Interviewer: A phenylalanine sits on a strand of this target, a META domain-containing protein from an unclassified Algoriphagus, with charged residues nearby. The binder is a nanobody, and both chains are numbered sequentially.

Target: MAKNPDPKLRLTNIWKVLKVGNIENPKDYKSGEALAFEFDASAKTYFGNAGCNTIRGAIKENDGERLLLGPGMSTMMACPNMEAENEIKQALEAARSYQIQSNTLSLQDSVGNTLMTFQAID

Starting nanobody: EVQLVESGGGVVQPGGSLRLSCVASRILVSDTYMAWYRQTPGNQRDWLATIFPIGKALYADSVKGRFTVSRDNAKNTVYLQMNSLRPEDTALYYCRDKWGDYWGQGTLVTVSS

Predicted complex (target, then binder):
Amino acid sequence: MAKNPDPKLRLTNIWKVLKVGNIENPKDYKSGEALAFEFDASAKTYFGNAGCNTIRGAIKENDGERLLLGPGMSTMMACPNMEAENEIKQALEAARSYQIQSNTLSLQDSVGNTLMTFQAID
Amino acid sequence: EVQLVESGGGVVQPGGSLRLSCVASRILVSDTYMAWYRQTPGNQRDWLATIFPIGKALYADSVKGRFTVSRDNAKNTVYLQMNSLRPEDTALYYCRDKWGDYWGQGTLVTVSS
Repeated sequence: MAKNPDPKLRLTNIWKVLKVGNIENPKDYKSGEALAFEFDASAKTYFGNAGCNTIRGAIKENDGERLLLGPGMSTMMACPNMEAENEIKQALEAARSYQIQSNTLSLQDSVGNTLMTFQAID
Repeated sequence: EVQLVESGGGVVQPGGSLRLSCVASRILVSDTYMAWYRQTPGNQRDWLATIFPIGKALYADSVKGRFTVSRDNAKNTVYLQMNSLRPEDTALYYCRDKWGDYWGQGTLVTVSS
């Protein structure tokens, strides 16, 4: 692949959730599974584990700074603790921009507050 | 219907290696999140590793550096290479299609001298 300096392509990766709202290092409550999302800037899709359910949806806008995600389609399991999943769903819906610095992805709302942070996986 | 069949379990000495296989039918392992879990009696299934559609993998801290997940798309098979095995790795090992929520029936790994 030719090297592409296009900044919006840096979003294409698998991103482990580090923090959402006030929840640090969230994991699946029963299995201990780390929560991770794949963003694919070329296919304009996202897909991930929100804790109890998986979520998928579209990337409606991405210019390397601006971000708009379409509504998520999720599986419908009920779990004893839905707090991380609810925070993740809210953050994905509220996201309006992102920033990648080193291997950390941050999603921000319309006024620049950080909603979620992630670490790129190997 | 989707079927996942694990194999490759057995008895191995501490420090040894095993490679587990998970053969899938009626789904493509490259189009979904495939994951490995293990279970000991009286406990919930513990997540070990996920291989994502793009081919990257994520591991639980307890197995990182010792276990490697991979896949062969032509054989529609996901593997778990387990090295430096310890007695605490003794468990029933399951693969799972995370999107469809399908599980295999498991393959037993026993690590003992």

Designer: That is the target's F47. Every structure and outcome here is computed, and none is measured.

Interviewer: Each mutant builds on the current lead, and mutations are always on the binder. True or false: P53R boosts affinity.

Designer: True, predicted affinity goes up. Proline in CDR2 only grazes the target's E38, whereas arginine forms salt bridges with E38 and D40. A long, positive side chain appears to suit this acidic patch. The mutant becomes the current lead.

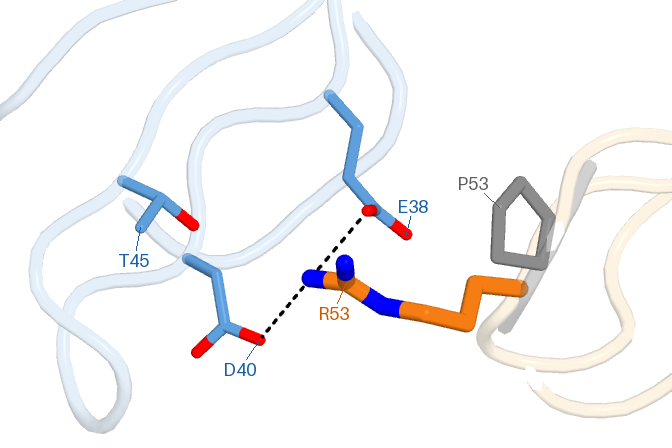
P53R beside target E38, D40 and T45, with the old side chain gray, the new one orange and target residues blue. Only one of the repeated predictions is pictured each time, with dashes for its possible hydrogen bonds; the text goes by what most predictions agree on, which may be fewer bonds.

Interviewer: What do T32S and K56R together do to affinity?

Designer: They raise it in the prediction, and both stay. Position 32 in CDR1 makes no steady contact either way. In CDR2, arginine keeps lysine's hydrogen bond to target N13, gives up some packing and adds hydrogen bonds to the backbone of target I121 and D122. That plausibly helps, though the mutations aren't separated.

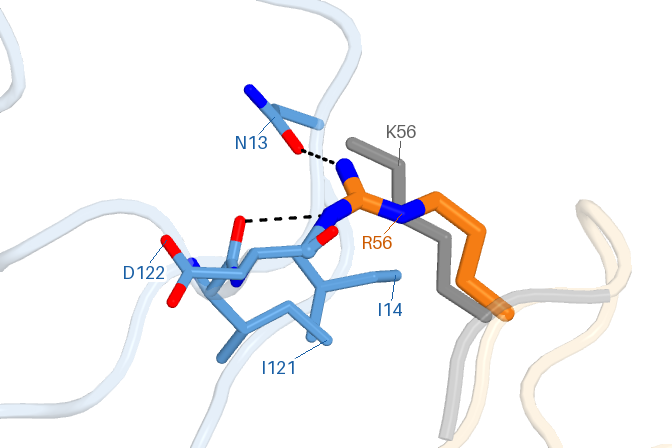
K56R with target N13, I14, I121 and D122.

Interviewer: Do V29F, Y33H and W99R make the binder less effective?

Designer: Yes, far less by prediction. Position 29 makes no steady contact, and histidine at 33 keeps a hydrogen bond to target E38 but loses its packing. In CDR3, W99 rests against target F47 and R56, which arginine abandons for a salt bridge with E38. CDR2 also loses contacts. This mutant alone can't assign blame.

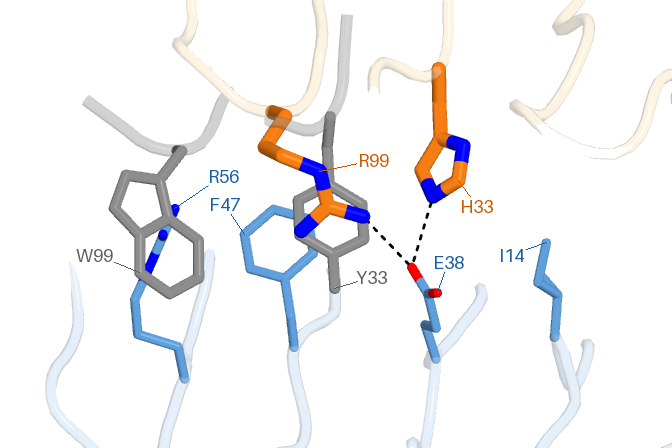
W99R and Y33H with target I14, E38, F47 and R56.

Interviewer: Is W99R alone a better binder than the current lead?

Designer: No, it's predicted to be much poorer. The tryptophan's packing and backbone hydrogen bond disappear, and a positive charge lands near the target's own R56. This mutation could account for the previous loss by itself.

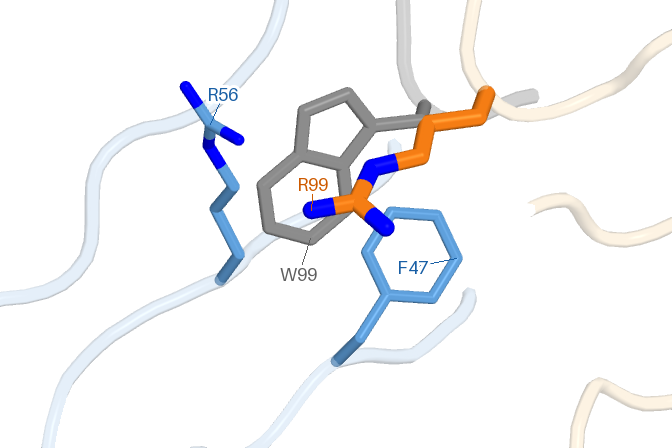
W99R with target F47 and R56.

Interviewer: Compare Y33H with the current lead: which binds more tightly?

Designer: Neither; the predictions look equivalent, so the lead stands. Histidine still lies against target E38 and F47, though without tyrosine's hydrogen bond to E38. That bond seems dispensable.

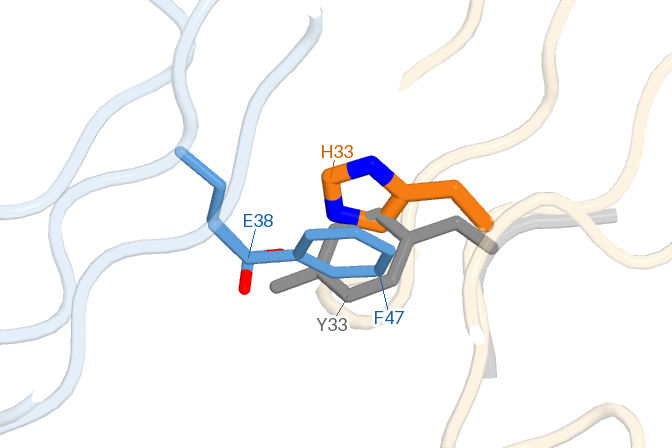
Y33H with target E38 and F47.

Interviewer: What verdict would you give G100F?

Designer: Neutral; predicted binding is flat, and it isn't adopted. This CDR3 glycine only brushes target R56, and the added ring finds no steady partner.

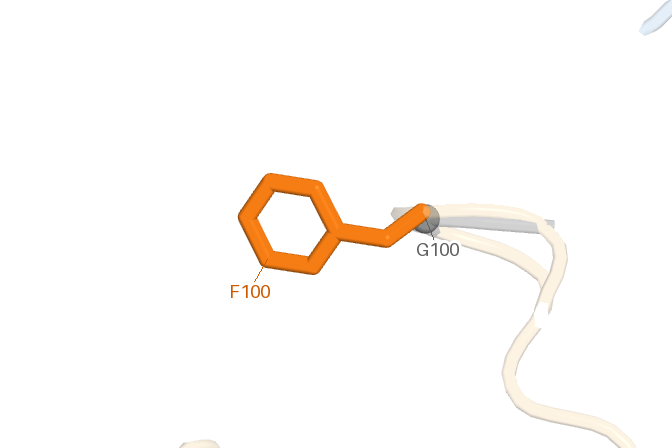
G100F, with no target residue close enough to draw.

Interviewer: True or false: Y33P improves affinity.

Designer: False; computed affinity falls steeply. Proline touches target F47 but loses E38 entirely, and the framework's Y37 and W47 stop packing against target S31. Since histidine is tolerated, I suspect the missing aromatic ring or proline's constraint on the backbone.

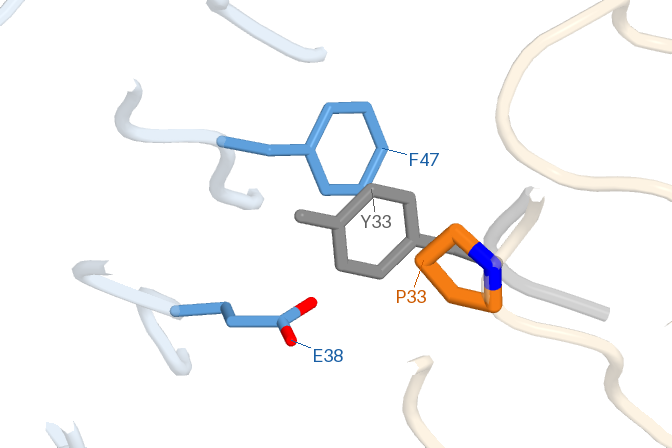
Y33P with target E38 and F47.

Interviewer: What does T50I do to affinity?

Designer: It sharply reduces predicted affinity. This CDR2 threonine donates a hydrogen bond to target E33, while the isoleucine mutant can't be placed reliably on the target. A larger, nonpolar group may fit badly beside that carboxylate.

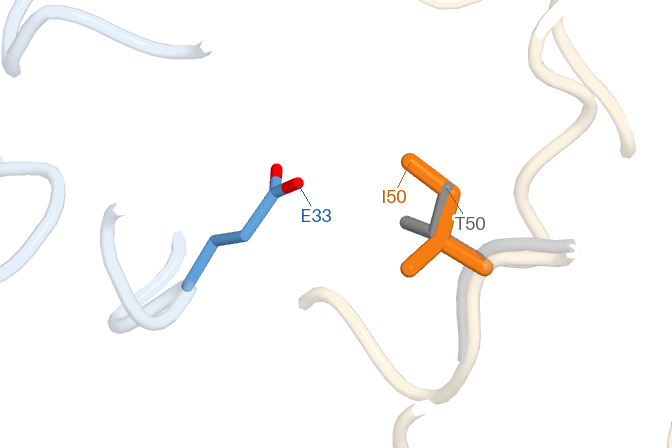
T50I laid onto the earlier design's pose, beside target E33.

Interviewer: Do D31K, Y33H and G100F weaken binding?

Designer: No, they are predicted to strengthen it, and all three enter the lead. Positions 31 and 100 make no steady contact. H33 keeps only target F47, while the binder's R53 gains packing on target E38. Y33H and G100F are each neutral alone, which hints at the charge reversal in CDR1, but D31K isn't isolated.

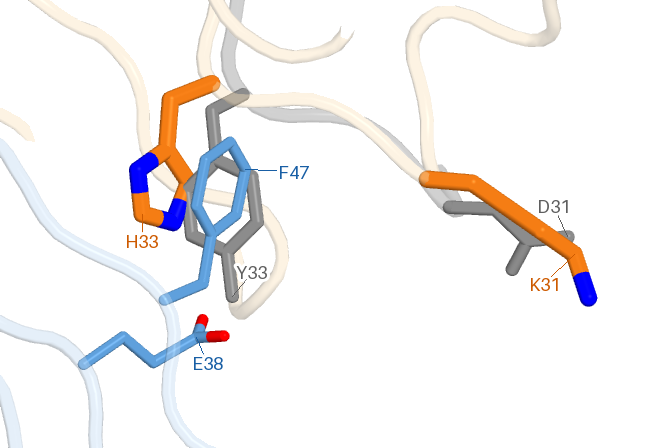
Y33H and D31K with target E38 and F47.

Interviewer: On this new lead, does W99R give a better binder?

Designer: No, a far poorer one in the model. With the tryptophan gone from target F47 and R56, no convincing bound arrangement emerges. Its broad, flat ring looks like an anchor.

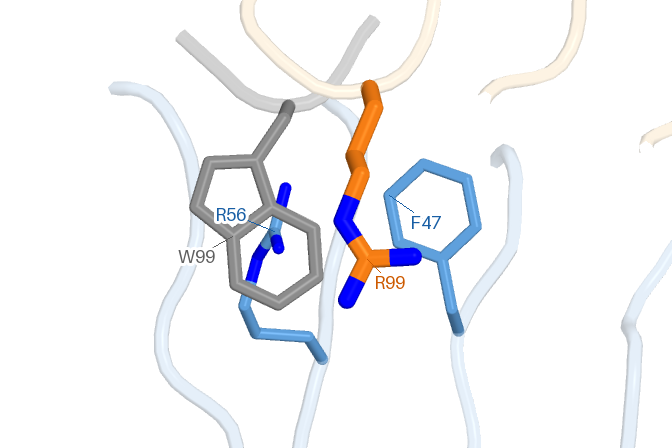
W99R with target F47 and R56.

Interviewer: Which binds more tightly, M34N or the current lead?

Designer: Neither, by prediction, so methionine stays. Neither side chain at this CDR1 position holds the target. Elsewhere, the binder's I54 gains packing on target E38 and its R96 pairs with target E33, without evident benefit.

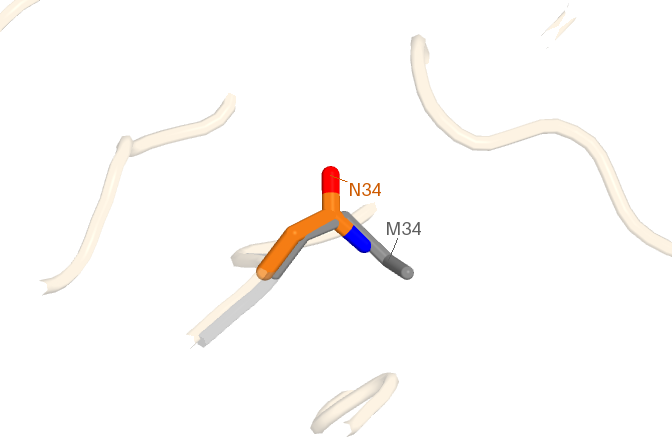
M34N, with no target residue near enough to show.

Interviewer: What's your verdict on H33F, R56K and L58I?

Designer: Unfavourable; modelled binding drops a long way. Phenylalanine packs on target E38 as well as F47, and isoleucine at 58 in CDR2 still meets target I121. Lysine loses the hydrogen bonds to the backbone of I121 and D122. That is suggestive, but any of the three could contribute.

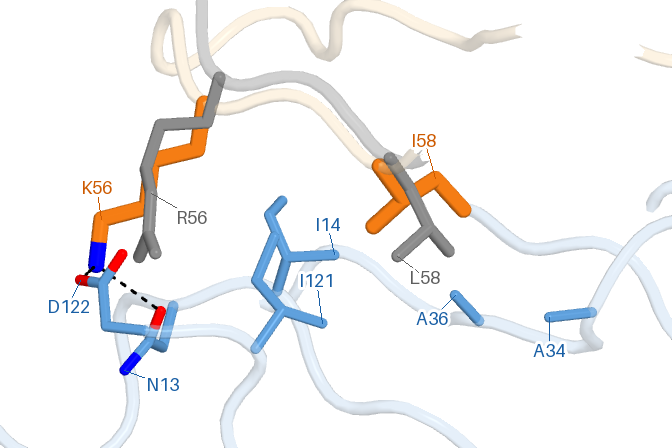
R56K and L58I with target residues including N13, I14, I121 and D122.

Interviewer: True or false: I54K with R56W boosts affinity.

Designer: False; expected affinity plunges, and the complex has no dependable model. In the lead, I54 in CDR2 packs on target I14 and makes a backbone hydrogen bond to E38. The mutant puts a charge at that nonpolar contact and a bulky ring in place of the hydrogen-bonding arginine. Either might be responsible.

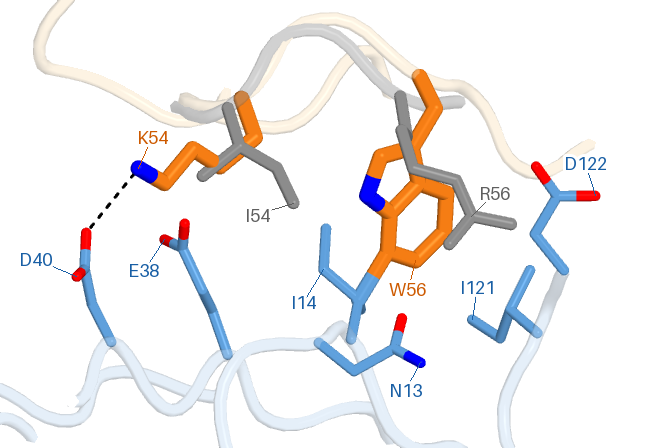
R56W and I54K with target N13, I14, E38, D40, I121 and D122.

Interviewer: What does R56H do by itself?

Designer: It greatly lowers predicted affinity, again leaving the binder's placement uncertain. Histidine is shorter and mostly uncharged, so it probably can't bridge target N13 and the backbone of I121 and D122 as arginine does.

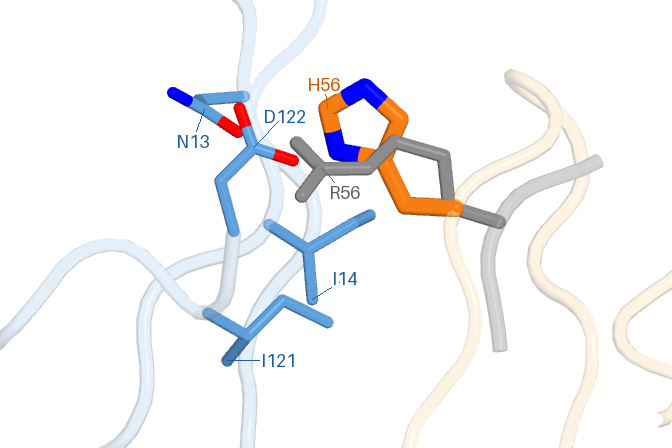
R56H with target N13, I14, I121 and D122.

Interviewer: Do H33F and R56K make the binder less effective?

Designer: Yes, it's predicted to be weaker. Phenylalanine again packs on target E38 and F47, lysine again misses the target's backbone, and the binder's R53 loses a hydrogen bond to target T45. The two mutations can't be disentangled. The drop is smaller than with L58I included, suggesting that leucine fits better at 58.

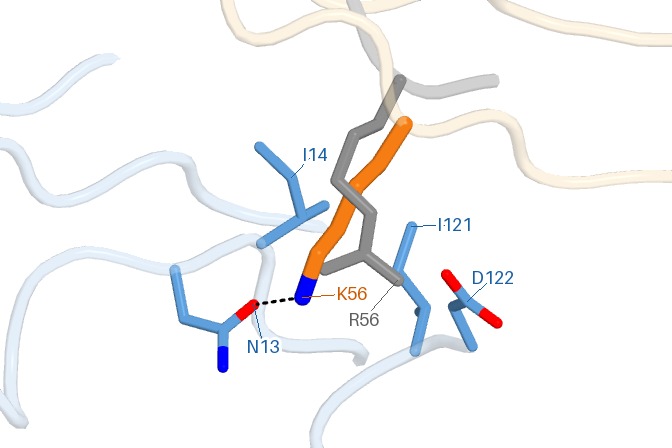
R56K with target N13, I14, I121 and D122.

Interviewer: Is the T50S version a better binder?

Designer: No, it's computed to be much poorer. In this lead, threonine has only glancing contact with target E33, as does serine, so that contact doesn't explain it. However, the binder's R53 loses its salt bridge with target E38, and its R56 stops packing on target I121. With isoleucine also faring badly, threonine's particular shape and polarity may help position CDR2.

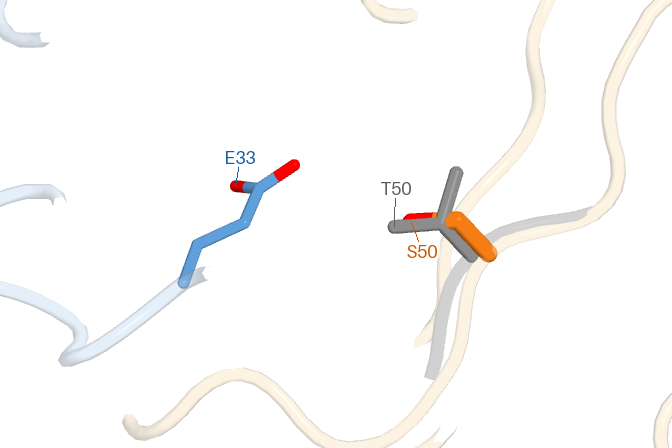
T50S beside target E33.

Interviewer: Compare R53D with the current lead: which binds more tightly?

Designer: The current lead, by a wide predicted margin. Its arginine packs on target E38 and F47, forms a salt bridge with E38 and hydrogen-bonds to T45. Aspartate gives all that up and sets a negative charge beside E38, which likely repels it.

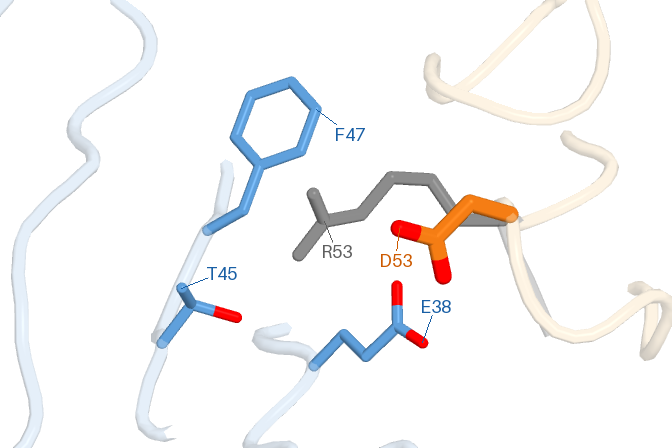
R53D with target E38, T45 and F47.

Interviewer: What verdict would you give G55R?

Designer: Favourable; predicted binding goes up, and it is kept. Neither residue at this CDR2 position has a steady target contact, but the neighbours gain some. R53 adds a backbone hydrogen bond to target E38, and I54 packs on target N13 and E38. The effect may be indirect, through loop shape or charge.

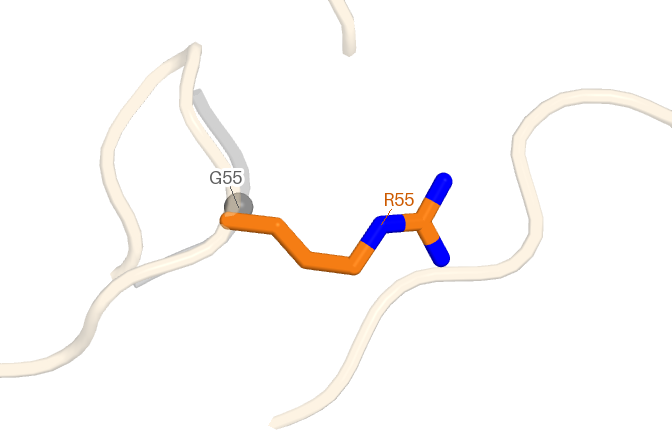
G55R, with no target residue within drawing range.

Interviewer: Which design is best overall?

Designer: That last mutant, carrying D31K, T32S, Y33H, P53R, G55R, K56R and G100F. It is predicted to bind far better than the starting nanobody, with a confidently modelled interface.

Final nanobody: EVQLVESGGGVVQPGGSLRLSCVASRILVSKSHMAWYRQTPGNQRDWLATIFRIRRALYADSVKGRFTVSRDNAKNTVYLQMNSLRPEDTALYYCRDKWFDYWGQGTLVTVSS

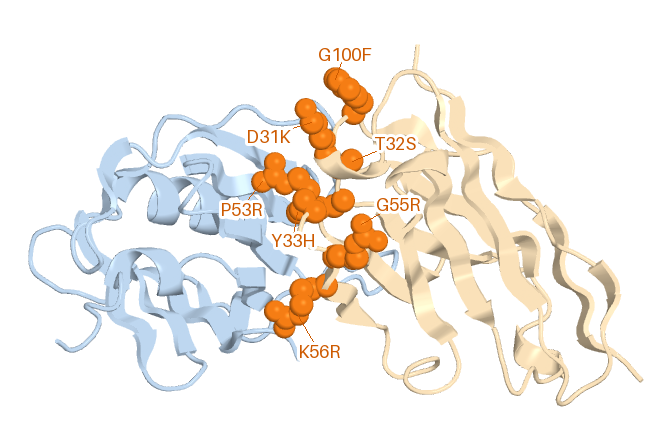
The whole final complex, with the target pale blue, the binder pale orange and side chains that differ from the start as orange spheres.

Interviewer: So what does this target want from a binder?

Designer: The predictions favour tryptophan at binder position 99, covering target F47 and R56, and two arginines in CDR2. The one at 53 pairs with target E38, and the one at 56 reaches target N13 and the backbone of I121 and D122. They also favour threonine at 50 and tyrosine or histidine at 33, against target F47. Arginine at 55 appears to help without a steady contact of its own.

The binder's F52, I54 and L58 supply nonpolar packing around target I14 and I121. Its Y37, Q44 and W47 hold the target loop from K30 to E33, while R96 and K98 pair with E33, though no mutant isolates these roles.

The predictions argue against an acid at 53, arginine at 99, histidine at 56, proline at 33, and isoleucine or serine at 50.